The target is a HicB family antitoxin from a type II toxin-antitoxin system of an Anaerolineae bacterium, and the sequence used here may be just one domain of the protein.

Target sequence: MSNAQEFVEGRRISLYKDENGYWIAEVPSLSGCATDGKTREETLERVKEAIELWIEAAHDHNEPIPKTF

The binder is a nanobody of 121 residues. Both chains are numbered sequentially, without an antibody numbering scheme.

Starting nanobody: QVQLVESGGGLVQAGGSLRLSCTASGYDDSISRMAWYRQAPGKERELVAAIGRFGATRYADSVKGRFTISRDNTKNTVSLQMDSLKPEDTAVYYCNARRSDSELGSSEDFWGQGTQVTVSS

Backbone model:
Amino acid sequence: MSNAQEFVEGRRISLYKDENGYWIAEVPSLSGCATDGKTREETLERVKEAIELWIEAAHDHNEPIPKTF
Amino acid sequence: QVQLVESGGGLVQAGGSLRLSCTASGYDDSISRMAWYRQAPGKERELVAAIGRFGATRYADSVKGRFTISRDNTKNTVSLQMDSLKPEDTAVYYCNARRSDSELGSSEDFWGQGTQVTVSS
Repeated sequence: MSNAQEFVEGRRISLYKDENGYWIAEVPSLSGCATDGKTREETLERVKEAIELWIEAAHDHNEPIPKTF
Repeated sequence: QVQLVESGGGLVQAGGSLRLSCTASGYDDSISRMAWYRQAPGKERELVAAIGRFGATRYADSVKGRFTISRDNTKNTVSLQMDSLKPEDTAVYYCNARRSDSELGSSEDFWGQGTQVTVSS
């Protein structure tokens, strides 16, 4: 049973495998920021991009970036 | 120099579908992501969907579940499949590419000329 904490771009990531064998990465500090992948490594790369895309969209709309915790 | 060519806009009835395409030339590894924006008359340009080099996506809440952005790296093409279209989706849709240079701390946007999407009720 893994309970390791993962951080990407300084933000906590919830990383786990679903019942179908896909990896899921969720970013609790950023609403709606989540991705999936076939491998753990692919999913971690995708979540980094997901965070970057989320932050870009917030800047485009002059919205504050939520603090990480 | 990145050049973007859009296609696929047009007139469609509410509930219908359209597929926009954007082909990039001059594309290289410095392009961090591609996106679709839209602008309706009297409104600010807004993000519709974005896709990163590795396939991460982001959608505006108003289109989530109805629009799908996808990328074909072999043709340097980014597409937006728009399903269940509503009159409020009427706008000029622009393809956008963003170059980031982390060494210089700067970014640069490239824009297409736009393609009109009109959804009639």

The site is a helical stretch of the target running from Glu45 to His61, where acidic side chains are interspersed with nonpolar and aromatic ones. Every structure and binding effect described here is computed, and none is measured. Each mutant is built on the current lead, the best design so far, and compared with it. The starting nanobody is the first lead, although modelling cannot place it reliably on the target.

The first mutant carries Gly55→Leu in the nanobody's CDR2, where the glycine has no contacts that can be assigned. The binder bearing this substitution is predicted to stick to the target about as well as the current lead. It still has no dependable binding mode, so the result says little about the leucine's surroundings, and the glycine stays.

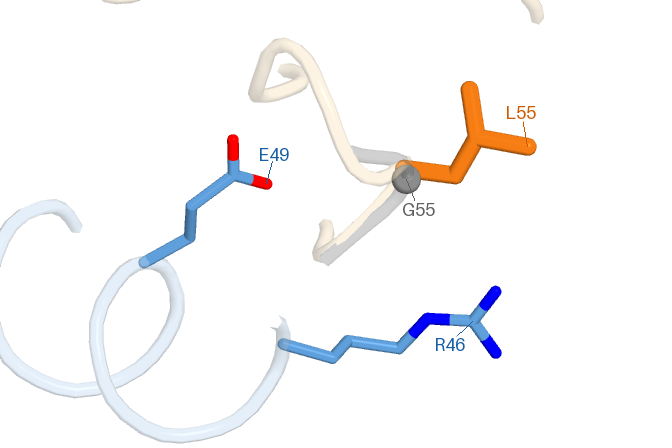
Gly55→Leu near target Arg46 and Glu49, with the old side chain gray, the new one orange and target residues blue, as in all the close-ups. Each close-up shows one of several predicted models, with close polar atoms joined by dashes; the text follows the consensus of the predictions, so the two can differ.

Ala56→His changes the neighbouring CDR2 residue, whose partners are equally uncertain. Its predicted effect on binding is a probable impairment. An imidazole ring is much larger and more polar than a methyl group, but without a reliable model of either complex, neither property can be blamed. Alanine is kept.

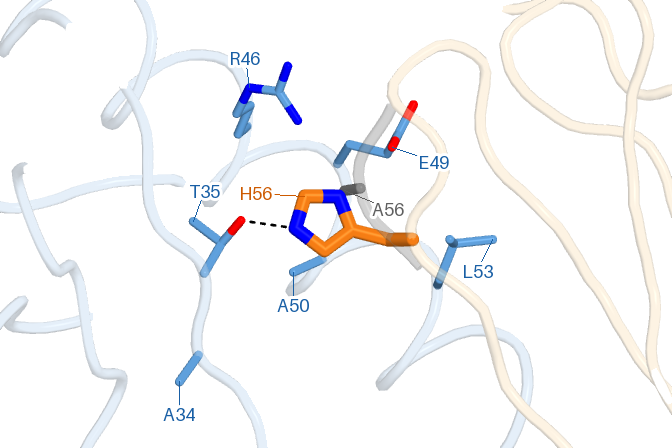
Ala56→His with target Ala34, Thr35, Arg46, Glu49, Ala50 and Leu53.

Arg98→Met moves to CDR3, where the arginine's contacts are also unresolved. Once it is introduced, the predicted interaction with the target weakens. The mutant finds no settled position either. Giving up a positive charge could be costly against an acidic site, though no contact confirms this, and the lead is unchanged.

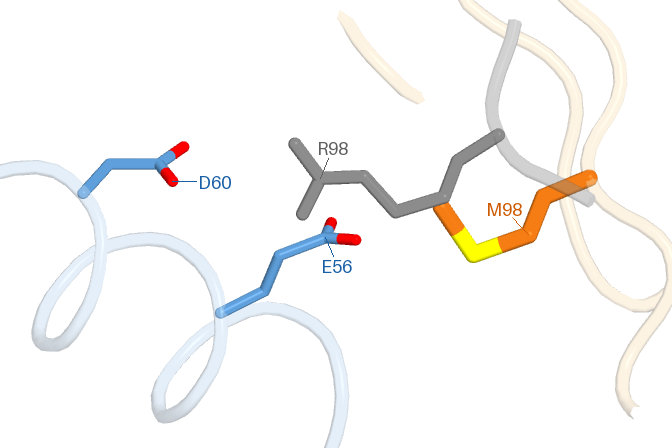
Arg98→Met with target Glu56 and Asp60.

Phe54→Leu replaces an aromatic CDR2 residue of the still unplaced lead. After this substitution, the binder is expected to show a gain in affinity, and it now docks convincingly. Leu54 lies against target Glu45 and Glu49, while its backbone hydrogen-bonds to Arg46 and Glu49. Glutamate has nonpolar carbons beneath its charged tip, and a leucine may fit against them more easily than a rigid ring, letting the loop's backbone approach the helix. This mutant becomes the current lead.

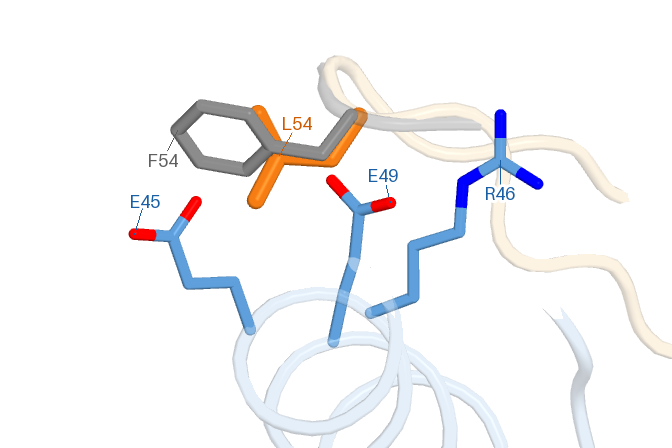
Phe54→Leu with target Glu45, Arg46 and Glu49.

Arg33→Asp alters a CDR1 residue that rests on target Leu53 and Glu56 and forms a salt bridge with the latter. The binder bearing it is predicted to stick far worse than the current lead, and it no longer has a well-defined placement. The likely reason is that aspartate turns an attraction to Glu56 into a repulsion and is also too short to cover Leu53. Arg33 stays.

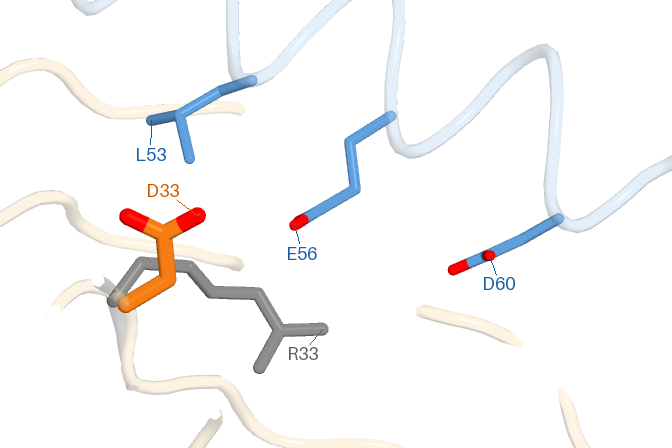
Arg33→Asp, laid onto the lead's pose, with target Leu53, Glu56 and Asp60.

The next mutant combines Gly52→Tyr + Leu54→Asn in CDR2. Gly52 only grazes target Glu49 and Leu53, while Leu54 supplies the packing and backbone bonds around Glu45, Arg46 and Glu49. The computed verdict is a probable impairment, and a large one, with no reliable docking. Tyrosine may crowd the helix, and asparagine gives up a nonpolar surface, but the two effects cannot be separated here. Neither substitution is kept.

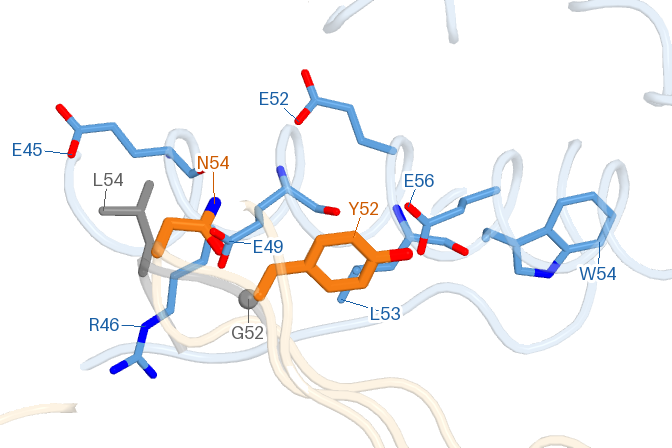
Gly52→Tyr + Leu54→Asn, laid onto the lead's pose, with target Glu45, Arg46, Glu49, Glu52, Leu53, Trp54 and Glu56.

Gly52→Asp changes only the glycine that skims target Glu49 and Leu53. Once it is introduced, the modelled interaction weakens sharply and the binder's position becomes uncertain. A carboxylate beside Glu49 is probably unwelcome, although simple lack of room could also account for the result. The lead retains glycine.

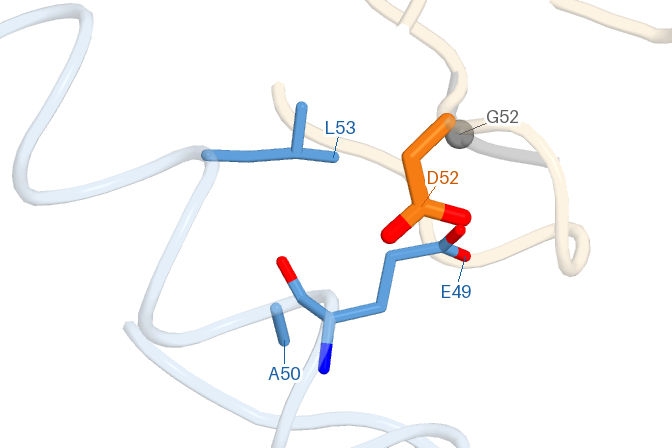
Gly52→Asp, laid onto the lead's pose, with target Glu49, Ala50 and Leu53.

Arg33→Lys + Gly55→Lys changes the salt-bridge partner of target Glu56, along with a glycine whose backbone hydrogen-bonds to target Glu49. After these substitutions, the binder is expected to show a loss in affinity. Lys33 keeps the salt bridge and the contact with Leu53 but no longer packs against Glu56. Lys55 keeps the backbone bond and gains nothing from its charge. The reduced packing may matter, though either lysine could be responsible, and the pair is set aside.

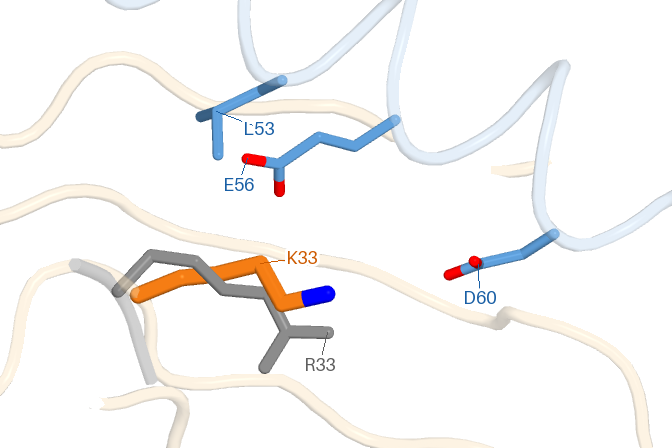
Arg33→Lys with target Leu53, Glu56 and Asp60.

Ala56→Ile enlarges a binder residue that nestles against target Glu49 and Ala50 and hydrogen-bonds to Glu49 through its backbone. The binder bearing it is predicted to stick worse than the current lead, and it cannot be placed with confidence. Together with the earlier histidine result, this suggests limited space, where a bulky side chain would push the backbone away from its partner. Ala56 remains.

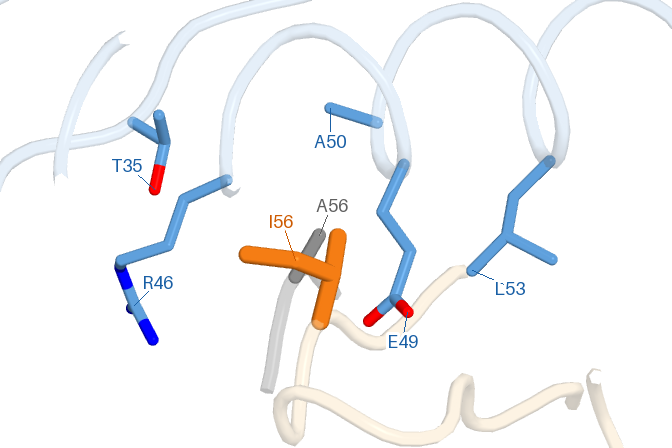
Ala56→Ile with target Thr35, Arg46, Glu49, Ala50 and Leu53.

Gly52→Ile puts a branched hydrocarbon at the position that lightly brushes target Glu49 and Leu53. The prediction is a probable severe impairment, with no trustworthy binding mode. Since an uncharged residue fares as badly as aspartate, charge cannot be the whole explanation. The loop probably passes too close to the helix for such side chains, or needs a backbone shape that glycine adopts most easily. The lead stands.

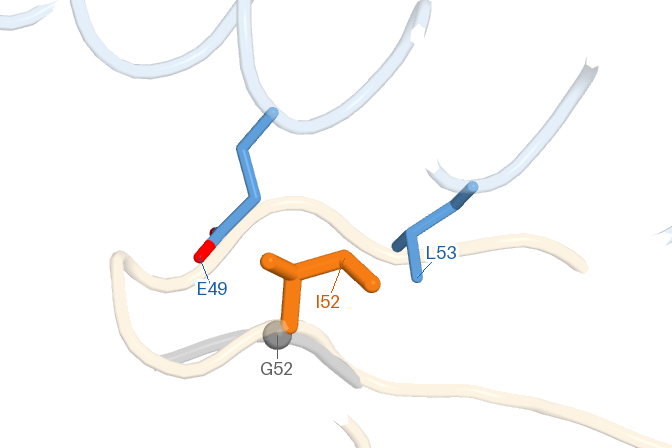
Gly52→Ile, laid onto the lead's pose, with target Glu49 and Leu53.

Arg58→Trp changes a residue at the end of CDR2 that leans on target Trp54. Once it is introduced, the predicted interaction strengthens greatly. Trp58 keeps that contact and extends across target Ala57 and His61, although binder Arg98 stops packing against Glu56. The broad, flat indole plausibly covers this patch of rings and a methyl group better than a flexible, charged arginine can. This mutant becomes the current lead.

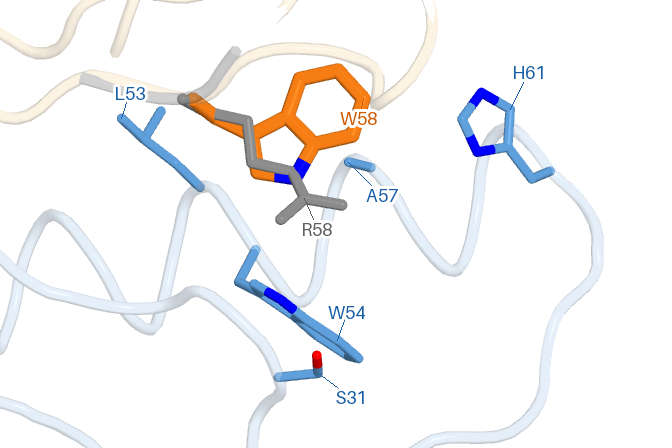
Arg58→Trp with target Ser31, Leu53, Trp54, Ala57 and His61.

Arg33→Val is made on this lead, where the arginine touches target Leu53 and pairs with Glu56. After the substitution, the binder is expected to show a loss in affinity. Val33 still meets Leu53, but the salt bridge is gone. Nonpolar contact alone appears insufficient here, though the predicted penalty is milder than it was for charge reversal. Arginine is retained.

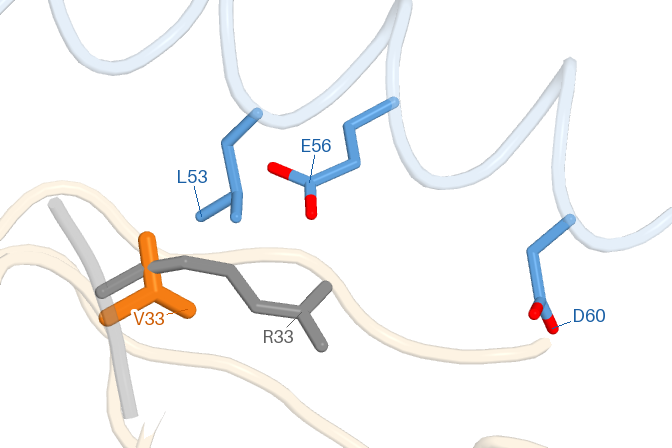
Arg33→Val with target Leu53, Glu56 and Asp60.

Leu54→Ile + Ala56→Val changes two CDR2 residues that both hydrogen-bond to target Glu49 through the backbone. Leu54 also contacts Glu45 and Arg46, and Ala56 contacts Ala50. The binder bearing the pair is predicted to stick about as well as the current lead. Ile54 packs against Arg46 but loses the backbone bond to it, and Val56 additionally reaches Arg46 and Leu53. Elsewhere, binder Arg33 gains a salt bridge to target Asp60, and binder Trp58 trades target Trp54 for Leu53. Gains and losses seem to cancel, so these modest aliphatic changes are tolerated together but are not carried forward.

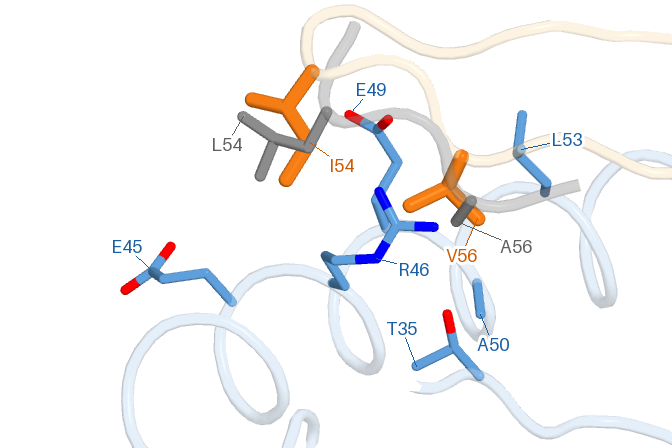
Leu54→Ile + Ala56→Val with target Thr35, Glu45, Arg46, Glu49, Ala50 and Leu53.

In Ala50→Leu + Gly55→Leu, both in CDR2, the binder's alanine scarcely reaches target Leu53 and its glycine makes a backbone bond to Glu49. The computed effect is a probable improvement. Leu50 packs against target Leu53 and Glu56, while Leu55 simply preserves the backbone bond. In the binder's framework, Leu47 gains contact with target Asp60 as Tyr37 loses its hydrogen bond to that residue. Filling the space over Leu53 is an attractive explanation, but neither substitution is tested alone on this lead, so the credit belongs to the pair. Both enter the current lead.

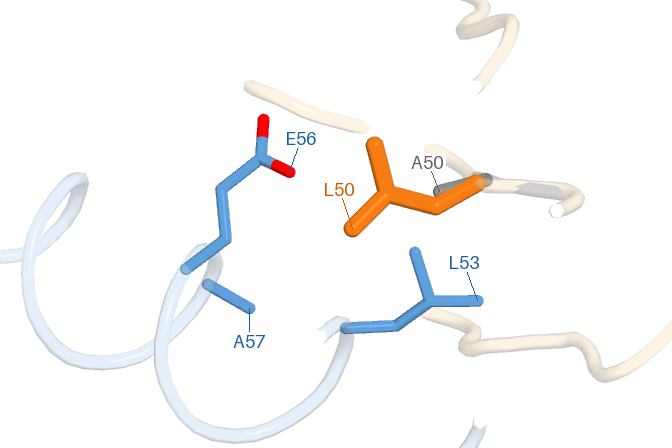
Ala50→Leu with target Leu53, Glu56 and Ala57.

Gly52→Ser + Arg98→Tyr alters the glycine just within reach of target Glu49 and Leu53, and the CDR3 arginine that forms a salt bridge with Glu56. Once the pair is introduced, the modelled interaction weakens. Ser52 touches both of the glycine's neighbours and hydrogen-bonds to Glu49, but binder Leu55 and Ala56 lose their backbone bonds to that glutamate. Tyr98 makes no lasting contact. A new hydrogen bond may thus come at the expense of existing ones, although the missing salt bridge could equally explain the decline. The lead is unchanged.

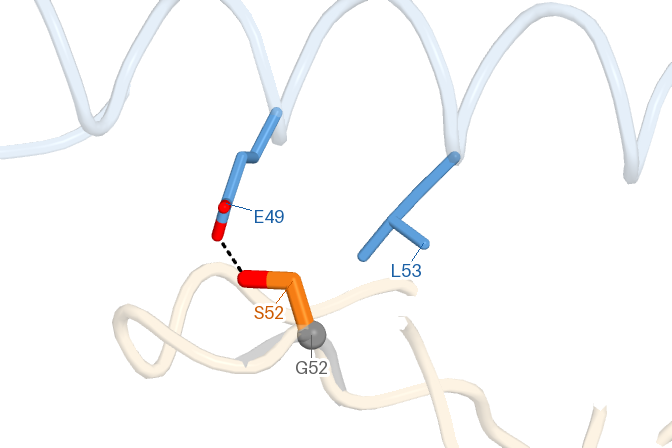
Gly52→Ser with target Glu49 and Leu53.

Ser32→Lys + Trp58→Arg changes a CDR1 serine at the fringe of target Glu49, and the tryptophan spanning target Trp54, Ala57 and His61. After these substitutions, the binder is expected to show a large loss in affinity. Lys32 remains marginal, and Arg58 reaches only Trp54. Binder Arg98 regains its packing on target Glu56, but Leu47 loses contact with Asp60 and Leu50 with Glu56. Because the opposite change at position 58 gave a large predicted gain by itself, removing the indole is probably the main cause. Neither substitution is adopted.

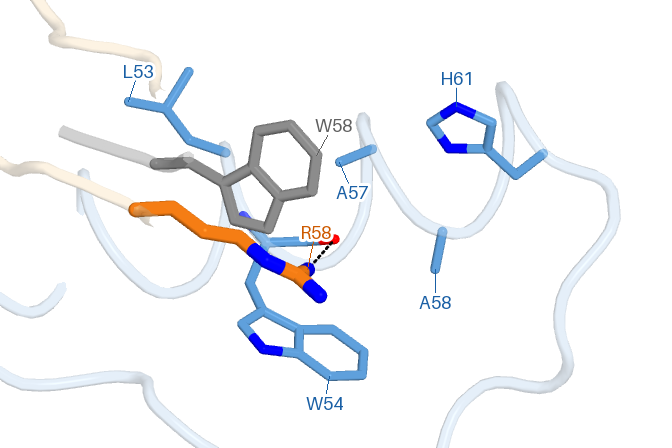
Trp58→Arg with target Leu53, Trp54, Ala57, Ala58 and His61.

Arg33→Lys now appears alone, replacing the arginine that lies against target Leu53 and Glu56 and is salt-bridged to the glutamate. The binder bearing it is predicted to stick worse than the current lead. Lys33 reproduces those contacts, so they do not explain the difference, although binder Leu50 slips off Glu56. Arginine's flat guanidinium group can hydrogen-bond over a wider span than lysine's amine and may hold the glutamate in a better position. Arg33 is kept.

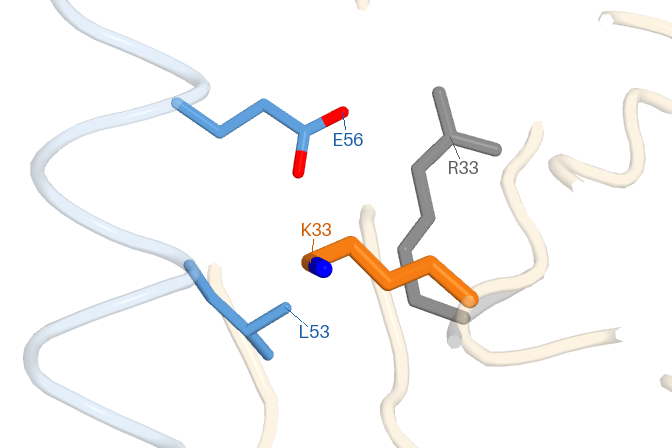
Arg33→Lys with target Leu53 and Glu56.

Ser100→Glu changes a CDR3 residue with no persistent target contact. The predicted effect is a probable wash. Glu100 also stays clear of the target, which presumably explains why an extra negative charge is tolerated despite the acidic site. Serine remains.

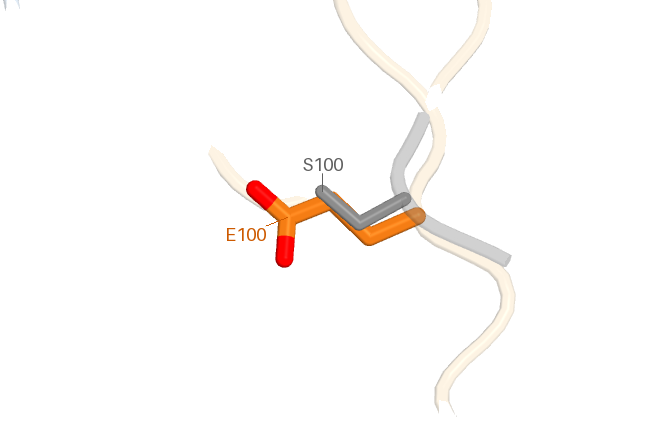
Ser100→Glu, with no target residue close enough to be drawn.

The best design overall carries Ala50→Leu + Phe54→Leu + Gly55→Leu + Arg58→Trp, all in CDR2. It is predicted to bind far better than the starting nanobody, and its interface is modelled with confidence.

Final nanobody: QVQLVESGGGLVQAGGSLRLSCTASGYDDSISRMAWYRQAPGKERELVALIGRLLATWYADSVKGRFTISRDNTKNTVSLQMDSLKPEDTAVYYCNARRSDSELGSSEDFWGQGTQVTVSS

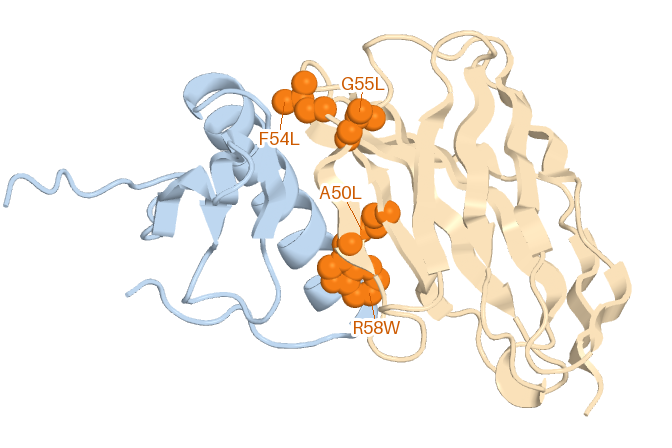
The whole final complex, with the target pale blue, the binder pale orange and the side chains that differ from the start as orange spheres.

The predictions favor a binder that lays CDR2 closely along the target's helix. At one end, target Glu49 hydrogen-bonds to the backbone of binder residues 53 to 56. This arrangement suits glycine at 52, an aliphatic residue such as leucine at 54 and a small side chain at 56. At the other end, target Trp54, Ala57 and His61 favor a broad aromatic partner, supplied by binder Trp58, with framework Leu47 alongside on target Ala57 and Asp60. In the middle, binder Leu50 covers target Leu53 and Glu56, a substitution supported only jointly with Leu55, and binder Arg33 and Arg98 both form salt bridges to Glu56.

The predictions argue against adding a side chain at binder position 52, putting a bulky one at 56 or giving up the tryptophan at 58. They also disfavor removing the charge at 98 or replacing Arg33, even with lysine. Acidic residues fare especially poorly at 33 and 52, where they would face the target's glutamates, whereas one at position 100, away from the interface, makes little predicted difference.